# Designing a minibinder for 5-formyltetrahydrofolate cyclo-ligase

The target is 5-formyltetrahydrofolate cyclo-ligase from Coriobacteriales.

Target sequence: MASSYGTDADKSALRAGYLAARQQIPAPFKARMDRSIDETLLDFPLFAEAPLVLSYISYGNEVDTHGIIQGVLESGRRVGVPLVDSATREMAFYEIESLNQVSPGFKGILEPDPDECRLLSMDDFFGSVCLVPGLVFDAQGHRIGYGGGCYDRFLWHYPGDKIALARTMQISSNPLPVESFDVPVDFIVTEGSVWACR

Starting binder sequence: MSEKERILRILDRIEDILFVIWLMYLYIRAKGPDGFDLDDFFSKRHVNYDDFFNSEDEEERELDRRFNAIIRFLLRILEFFRRRVRQ

In silico complex, binder last:
């Protein structure tokens, strides 16, 4: 039984539709939904108790992570943020102690300075959680991102728990097209609920 | 509470209503006329938006554009009043 339905074309169509819809969210409504997601995440024990949180630094209309990162740091916990090598597309996480340690990199995306920040390794990741972005998710934890595959490559060997941040409108009740190299998330946190993805 | 604070709270309540209306629009468009259920809407259950976001029906797309324009206009009015109150 093929789970691929012309998978590249299906993923492209879903990506385009959800991206366009996300760009149409009025700014006050985005802020409201993202605040609710933040509140739900803070009450989730797996996140609240993790000594190290790996998080993307939100760009554009992604679910906002700036307040989340700041709150983790203020609680005395460690934060890692990603840097993508433009040549290899490989993703590495660097520890930051303040959002002042990130600055605009290629295409204006905030990234850590690898010369000032400590590179995190597998020894650091045990017991950690990773906040994962995406355009659309399904109940099994599959996701469609921006098409670069950076998170799938990183998450393949990542030993911690994978937590997607998603607005309810980003969740499809239909199974998403899946390929063998796709890595599903373990949980999805929305405005009002946490979904265990088995 | 000052007069300024009371007026700002009223504007916040109006924005809350606009947010609920916006969510209801998305829900109704995704569920279609036969699927609407008020209890389901308030339970925050999953709704499949795939067909809505990728609709090929031009009448539906035009309706979506007009609705979004109205919402954005009303939000601009709220922001105008907020700025005036804060000055």
């Amino acid at each position: 039984m093929a789970s691929s339905y012309g998978t590249d074309a299906d993923k492209s169509a879903l990506r385009a539709g959800y991206l366009a819809a996300r760009q149409q969210i009025p700014a006050p409504f985005k802020a409201r939904m993202d605040r609710s997601i933040d509140e739900t995440l803070l009450d989730f024990p797996l996140f609240a108790e993790a000594p190290l949180v790996l998080s993307y630094i939100s760009y554009g209309n992604e679910v906002d992570t700036h307040g989340i990162i700041q709150g983790v740091l203020e609680s005395g916990r460690r934060v890692g943020v990603p840097l993508v090598d433009s040549a290899t597309r490989e993703m590495a996480f660097y520890e930051i102690e303040s959002l002042n340690q990130v600055s605009p990199g290629f295409k204006g995306i905030l990234e850590p300075d690898p010369d000032e920040c400590r590179l995190l390794s597998m020894d650091d990741f045990f017991g950690s959680v990773c906040l994962v972005p995406g355009l659309v998710f399904d109940a099994q934890g599959h996701r469609i991102g921006y098409g670069g595959g950076c998170y799938d490559r990183f998450l393949w060997h990542y030993p911690g728990d994978k937590i997607a941040l998603a607005r309810t409108m980003q969740i499809s009740s239909n199974p998403l097209p899946v390929e063998s190299f796709d890595v599903p998330v373990d949980f999805i946190v929305t405005e009002g609920s946490v979904w265990a993805c088995r | 509470m000052s007069e300024k604070e009371r007026i700002l709270r009223i504007l916040d309540r109006i924005e809350d209503i606009l947010f609920v209306i916006w969510l209801m629009y998305l829900y109704i468009r995704a569920k279609g006329p036969d699927g609407f259920d008020l209890d389901d809407f308030f339970s925050k259950r999953h709704v499949n938006y795939d067909d809505f976001f990728n609709s090929e029906d031009e009448e539906e797309r035009e309706l979506d554009r007009r609705f979004n324009a109205i919402i954005r206009f009303l939000l601009r009015i709220l922001e105008f009043f907020r700025r005036r109150v804060r000055q």

The structures and binding effects described here, however plausible, are computed predictions and not measurements.

## Helices 1 and 3 and their neighbors

Problem: How does the binder fare with Phe19Ile/Phe53Ile, in helices 1 and 3?

Solution: Predicted affinity decreases sharply. Binder Phe19 rests against target Phe29, Arg32 and Met33, and isoleucine no longer reaches Met33. At position 53, isoleucine keeps target Gly17 and Ala21 but loses Tyr18 and Met169. Binder Asp50 also loses its hydrogen bond to target Tyr18, while binder Asp12 gains a salt bridge to target Arg32. The smaller side chains probably leave hydrophobic surface uncovered. The starting design remains the parent sequence, which changes only when a mutant improves on it.

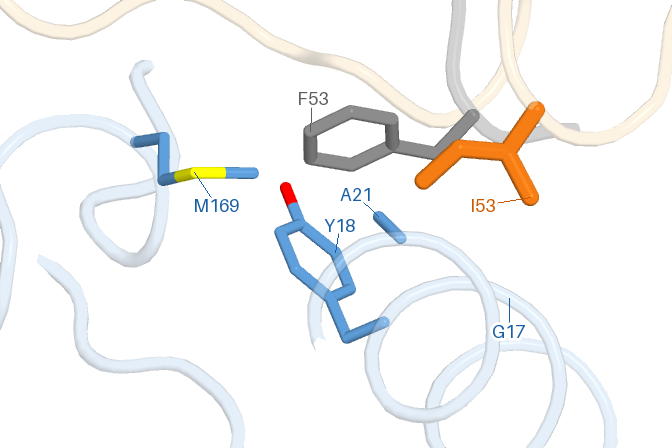
Phe53Ile, with the old side chain in gray, the new one in orange, and target Gly17, Tyr18, Ala21 and Met169 in blue. Throughout, dashed lines are the polar contacts of just the one model drawn; the text counts only contacts that most of the models share.

Problem: What follows from Glu15Ile/Phe19Val/Asp50Ile, in the same helices?

Solution: This mutant is predicted to be strongly deleterious, and it cannot be placed reliably on the target. In the parent sequence, Glu15 forms a salt bridge with target Arg32, and Asp50 hydrogen-bonds to target Tyr18 and Ser172. Isoleucine side chains can do neither, and valine lacks the reach of Phe19. Any of these losses could contribute.

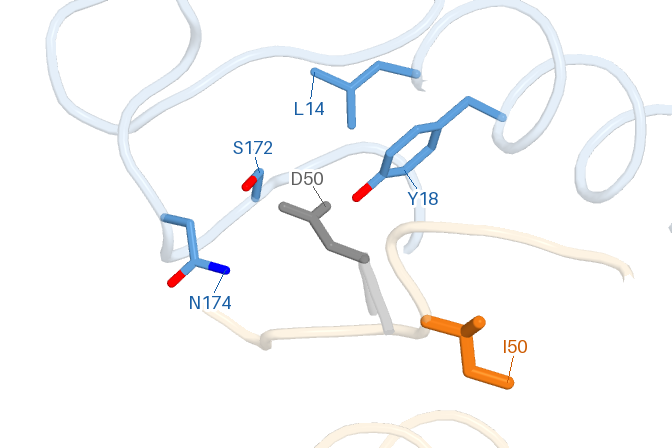
Asp50Ile beside target Leu14, Tyr18, Ser172 and Asn174.

Problem: Leu18Tyr/Trp22Met/Asn68Lys alters helices 1 and 4. What is the effect?

Solution: It is predicted to diminish binding greatly, and no dependable bound structure emerges. Binder Leu18 and Asn68 only graze target Phe29 and Gln24, respectively, whereas binder Trp22 spreads across target Ile25, Pro26, Phe29 and Met33. Losing that broad ring is a plausible cause, though it is not tested alone.

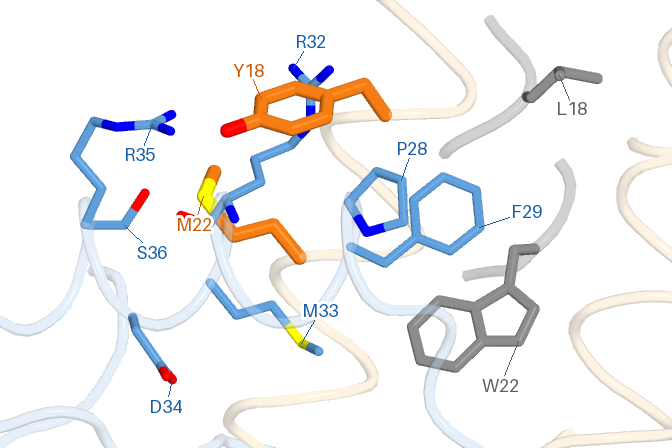
Trp22Met and Leu18Tyr laid onto the earlier design's pose, near target Pro28, Phe29, Arg32 and Met33.

Problem: What happens when Glu15Lys/Asp50Glu changes charged residues in helices 1 and 3?

Solution: Predicted affinity decreases steeply, and the binder's placement becomes uncertain. Lysine puts a positive charge where binder Glu15 pairs with target Arg32, which may cause repulsion. Glutamate keeps the charge of binder Asp50, but its extra length may misalign the hydrogen bonds to target Tyr18 and Ser172.

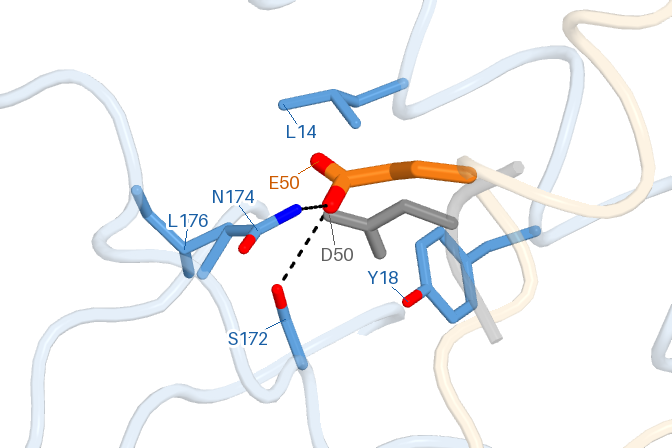
Asp50Glu with target Leu14, Tyr18, Ser172, Asn174 and Leu176.

Problem: Phe19Tyr adds a hydroxyl to a ring in helix 1. How does this mutant compare?

Solution: The replacement is predicted to be highly deleterious on its own, with no trustworthy docking arrangement. The site formed by target Phe29, Arg32 and Met33 may lack either room or a hydrogen-bond partner for the hydroxyl.

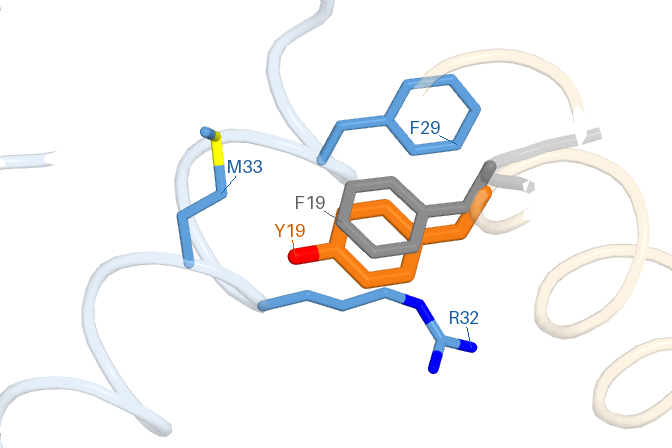
Phe19Tyr among target Phe29, Arg32 and Met33.

Problem: What does Asp50Pro do in helix 3?

Solution: It is predicted to be roughly neutral, and the parent sequence is kept. Proline gives up the hydrogen bonds to target Tyr18 and Ser172 and the contact with Leu14, merely brushing Tyr18. Binder His46 also loses contact with target Ile171 and Trp195. The contacts do not explain why these losses are tolerated.

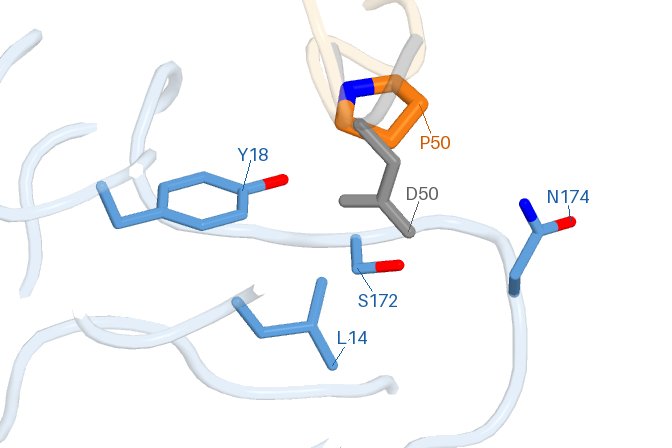
Asp50Pro near target Leu14, Tyr18, Ser172 and Asn174.

Problem: How does Phe19Trp/His46Trp, in helix 1 and the loop before helix 3, affect the design?

Solution: The pair is predicted to diminish binding severely, leaving the bound geometry unresolved. Tryptophan may be too bulky for the site of binder Phe19, which would agree with the tyrosine result. It could also crowd target Ile171 and Trp195, where binder His46 normally sits.

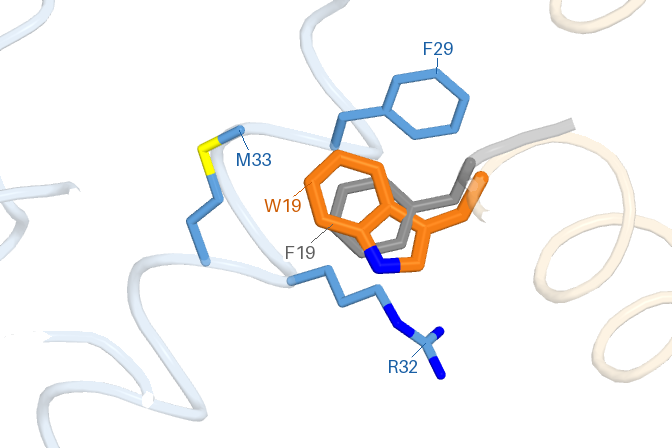
Phe19Trp with target Phe29, Arg32 and Met33.

Problem: What is expected of Leu18Lys/Ile71Ser, in helices 1 and 4?

Solution: There is a large decrease in predicted affinity, and the complex cannot be modelled reliably. Binder Ile71 lies against target Phe29, which binder Leu18 also touches lightly. A charged lysine and a small polar serine are probably poor company for that aromatic ring.

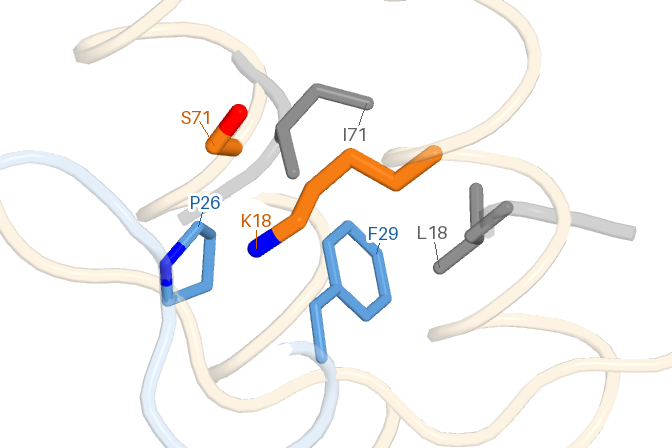
Ile71Ser and Leu18Lys laid onto the earlier design's pose, beside target Pro26 and Phe29.

Problem: Trp22Met/Asn48Ser changes helix 1 and the loop. What is the outcome?

Solution: The mutant is predicted to be very deleterious, with no well-defined position on the target. Methionine offers less surface than binder Trp22, and serine may be too short to keep the hydrogen bond from binder Asn48 to target Ser172. Both mutants containing Trp22Met fare poorly, which implicates that replacement without isolating it.

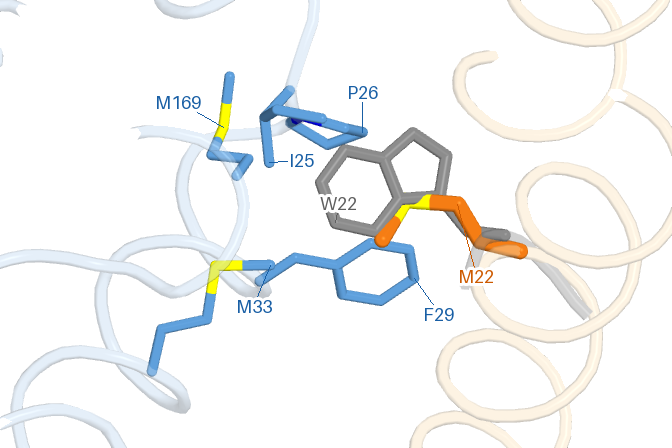
Trp22Met among target Ile25, Pro26, Phe29, Met33 and Met169.

## The loop and adjoining helix 3

Problem: What results from Arg45Val/His46Ile/Asn54Leu, in the loop and helix 3?

Solution: Predicted affinity decreases greatly. Binder Val45 meets target Thr168, whereas arginine has no lasting contact, and binder Ile46 keeps the histidine's partners, target Ile171 and Trp195. Binder Leu54 settles against target Leu14, which binder Asp50 no longer touches. These modest shifts do not account for the decrease.

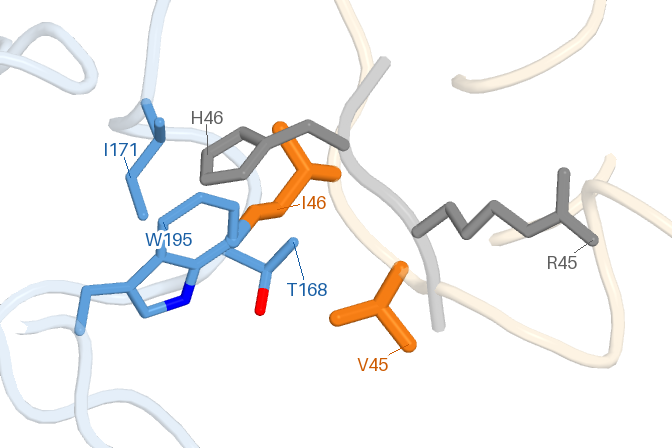
His46Ile and Arg45Val with target Thr168, Ile171 and Trp195.

Problem: How does His46Ile/Asn54Leu behave, with binder Arg45 left in place?

Solution: It is predicted to boost binding greatly and becomes the parent sequence. Binder Ile46 again lies against target Ile171 and Trp195. Where binder Asn54 only skims target Ala13, Leu14 and Gly17, leucine presses against Ala13 and Leu14. Binder Asp50 trades its contact with target Leu14 for a hydrogen bond to target Asn174.

Nonpolar side chains seem to suit these hydrophobic patches, although neither replacement can be credited alone. The previous mutant differs only by Arg45Val, so that replacement is predicted to be strongly deleterious in this setting, perhaps by altering the loop's shape.

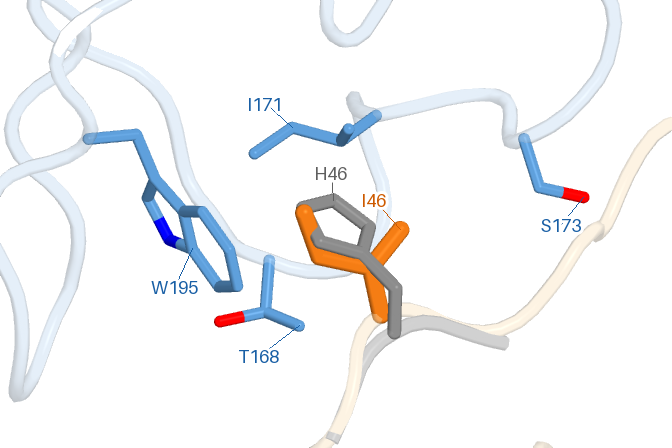
His46Ile beside target Thr168, Ile171, Ser173 and Trp195.

## Helix 4 and the surrounding surface

Problem: What is the effect of Arg72Asn, in helix 4?

Solution: The replacement is predicted to be beneficial and is carried forward. Binder Arg72 hydrogen-bonds to the backbone of target Gln24, while asparagine makes only glancing contact with target Pro26, so the contacts offer no explanation. Removing positive charge may help near a target surface that carries several arginines.

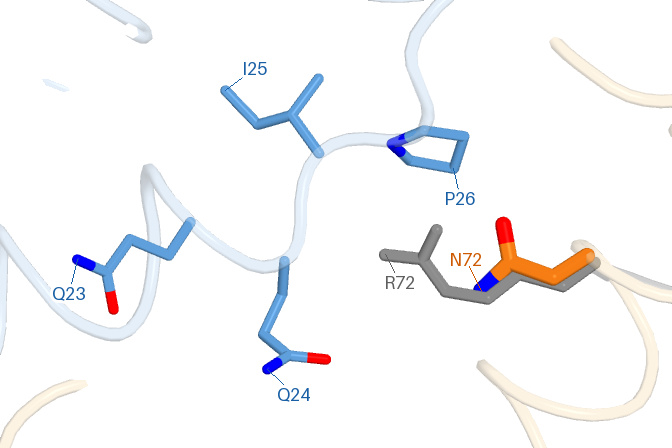
Arg72Asn near target Gln23, Gln24, Ile25 and Pro26.

Problem: What about Asn68Leu, one turn earlier in the same helix?

Solution: Predicted affinity decreases, so Asn68 stays. In the current parent sequence it hydrogen-bonds to target Gln24. Leucine touches target Gln24 and Pro26 but cannot make that bond, and binder Leu54 loses contact with target Ala13 and Tyr18. A polar partner appears to suit target Gln24 better.

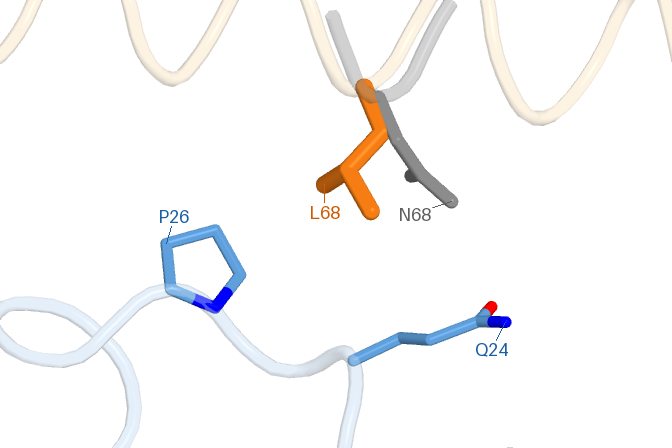
Asn68Leu with target Gln24 and Pro26.

Problem: How does Arg13Glu/Ile28Tyr/Phe80Glu, in helices 1 and 4, compare with the parent sequence?

Solution: Predicted affinity increases, and all three replacements are retained. None of these binder positions touches the target consistently, before or after. The more negative overall charge might complement the target's basic residues, or the binder's fold might benefit, but the contacts give no reason.

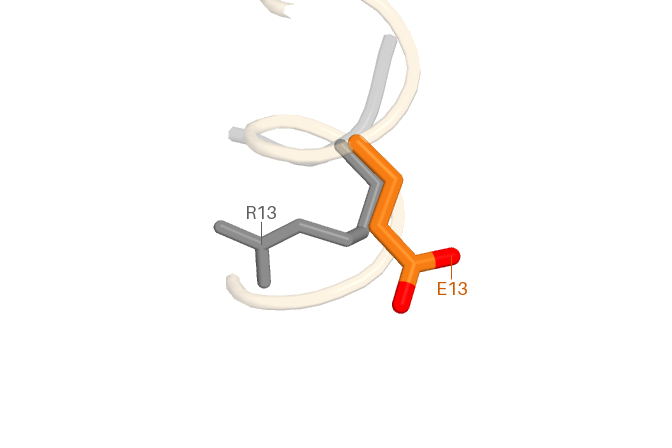
Arg13Glu, with no target residue close enough to be drawn.

## The contact face of helix 3

Problem: What does Asp51Met/Phe53Met do in helix 3?

Solution: This pair is predicted to diminish binding sharply. Binder position 51 has no persistent target contact in either form. Methionine at 53 keeps target Tyr18 and Ala21 and adds Gly17, but loses Met169. The hydrogen bond from binder Asp50 to target Asn174 also disappears. A phenyl ring may be needed to reach target Met169, though an effect of Asp51Met cannot be excluded.

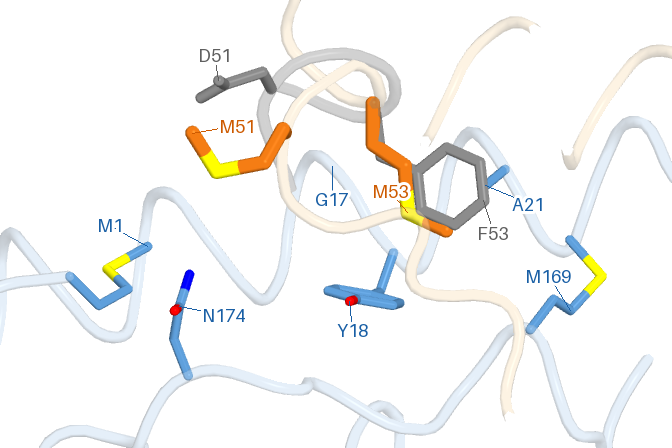
Phe53Met and Asp51Met near target Gly17, Tyr18, Ala21, Met169 and Asn174.

Problem: How does Asp50Trp/Phe53Leu, in the same helix, turn out?

Solution: It is predicted to be strongly deleterious. Binder Trp50 covers target Tyr18, Ala21, Arg22, Ile25 and Met169 but forfeits aspartate's hydrogen bonds to target Tyr18, Ser172 and Asn174. Binder Leu53 retains only target Ala21, and binder Leu54 loses target Ala13 and Leu14. The new packing apparently cannot offset the losses along the helix.

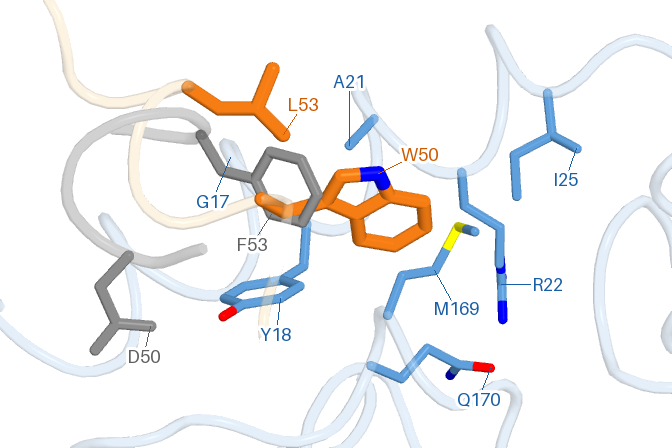
Asp50Trp and Phe53Leu, with the old binder laid onto the new pose, among target Tyr18, Ala21, Arg22, Ile25 and Met169.

Problem: Asp50Asn swaps a carboxylate for an amide of similar size. What follows?

Solution: Predicted affinity decreases steeply, and aspartate is kept. Asparagine only brushes target Tyr18, making none of aspartate's hydrogen bonds. Binder Phe53 loses target Tyr18, and binder Leu54 exchanges target Leu14 for Gly17. The carboxylate may help position helix 3 in this parent sequence. Since Asp50Pro is predicted to be neutral in the starting design, any such role seems to depend on the background or on the replacing residue.

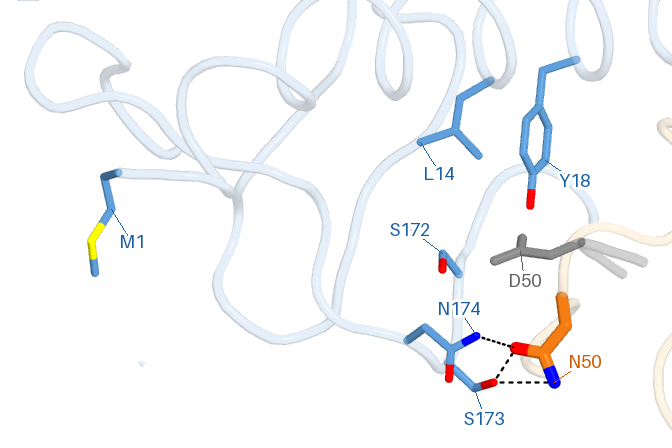
Asp50Asn beside target Leu14, Tyr18, Ser172, Ser173 and Asn174.

## The whole interface

The best design carries Arg13Glu/Ile28Tyr/His46Ile/Asn54Leu/Arg72Asn/Phe80Glu. Its predicted binding is far better than that of the starting design, and its interface is modelled with confidence.

Final binder sequence: MSEKERILRILDEIEDILFVIWLMYLYYRAKGPDGFDLDDFFSKRIVNYDDFFLSEDEEERELDRRFNAIINFLLRILEEFRRRVRQ

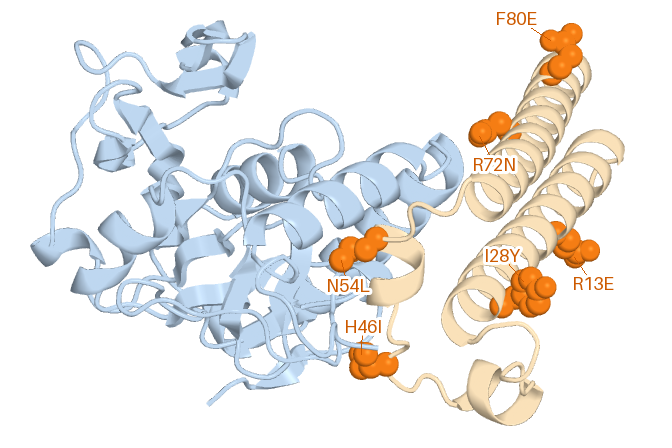
The final complex, with the target in pale blue, the binder in pale orange and side chains that differ from the start as orange spheres.

The predictions favor a hydrophobic cluster around target Pro26, Phe29 and Met33, supplied by binder Phe19, Trp22, Ile71 and Leu75, with an acid such as binder Asp16 pairing with target Arg32. On helix 3, they favor Phe53 against target Tyr18, Ala21 and Met169, and Asp50 bonding to target Tyr18, Ser172 and Asn174. Aliphatic side chains at binder positions 46 and 54 are favored together, the first facing target Ile171 and Trp195, the second target Ala13 and Leu14. On helix 4, asparagine is preferred to leucine at 68 and to arginine at 72.

The clearest replacements to avoid, according to the predictions, are Phe19Tyr, Asp50Asn, Asn68Leu and Arg45Val. Combined replacements also argue, less decisively, against shrinking the aromatic residues at binder positions 19, 22 and 53, placing polar groups against target Phe29, or setting a positive charge opposite target Arg32.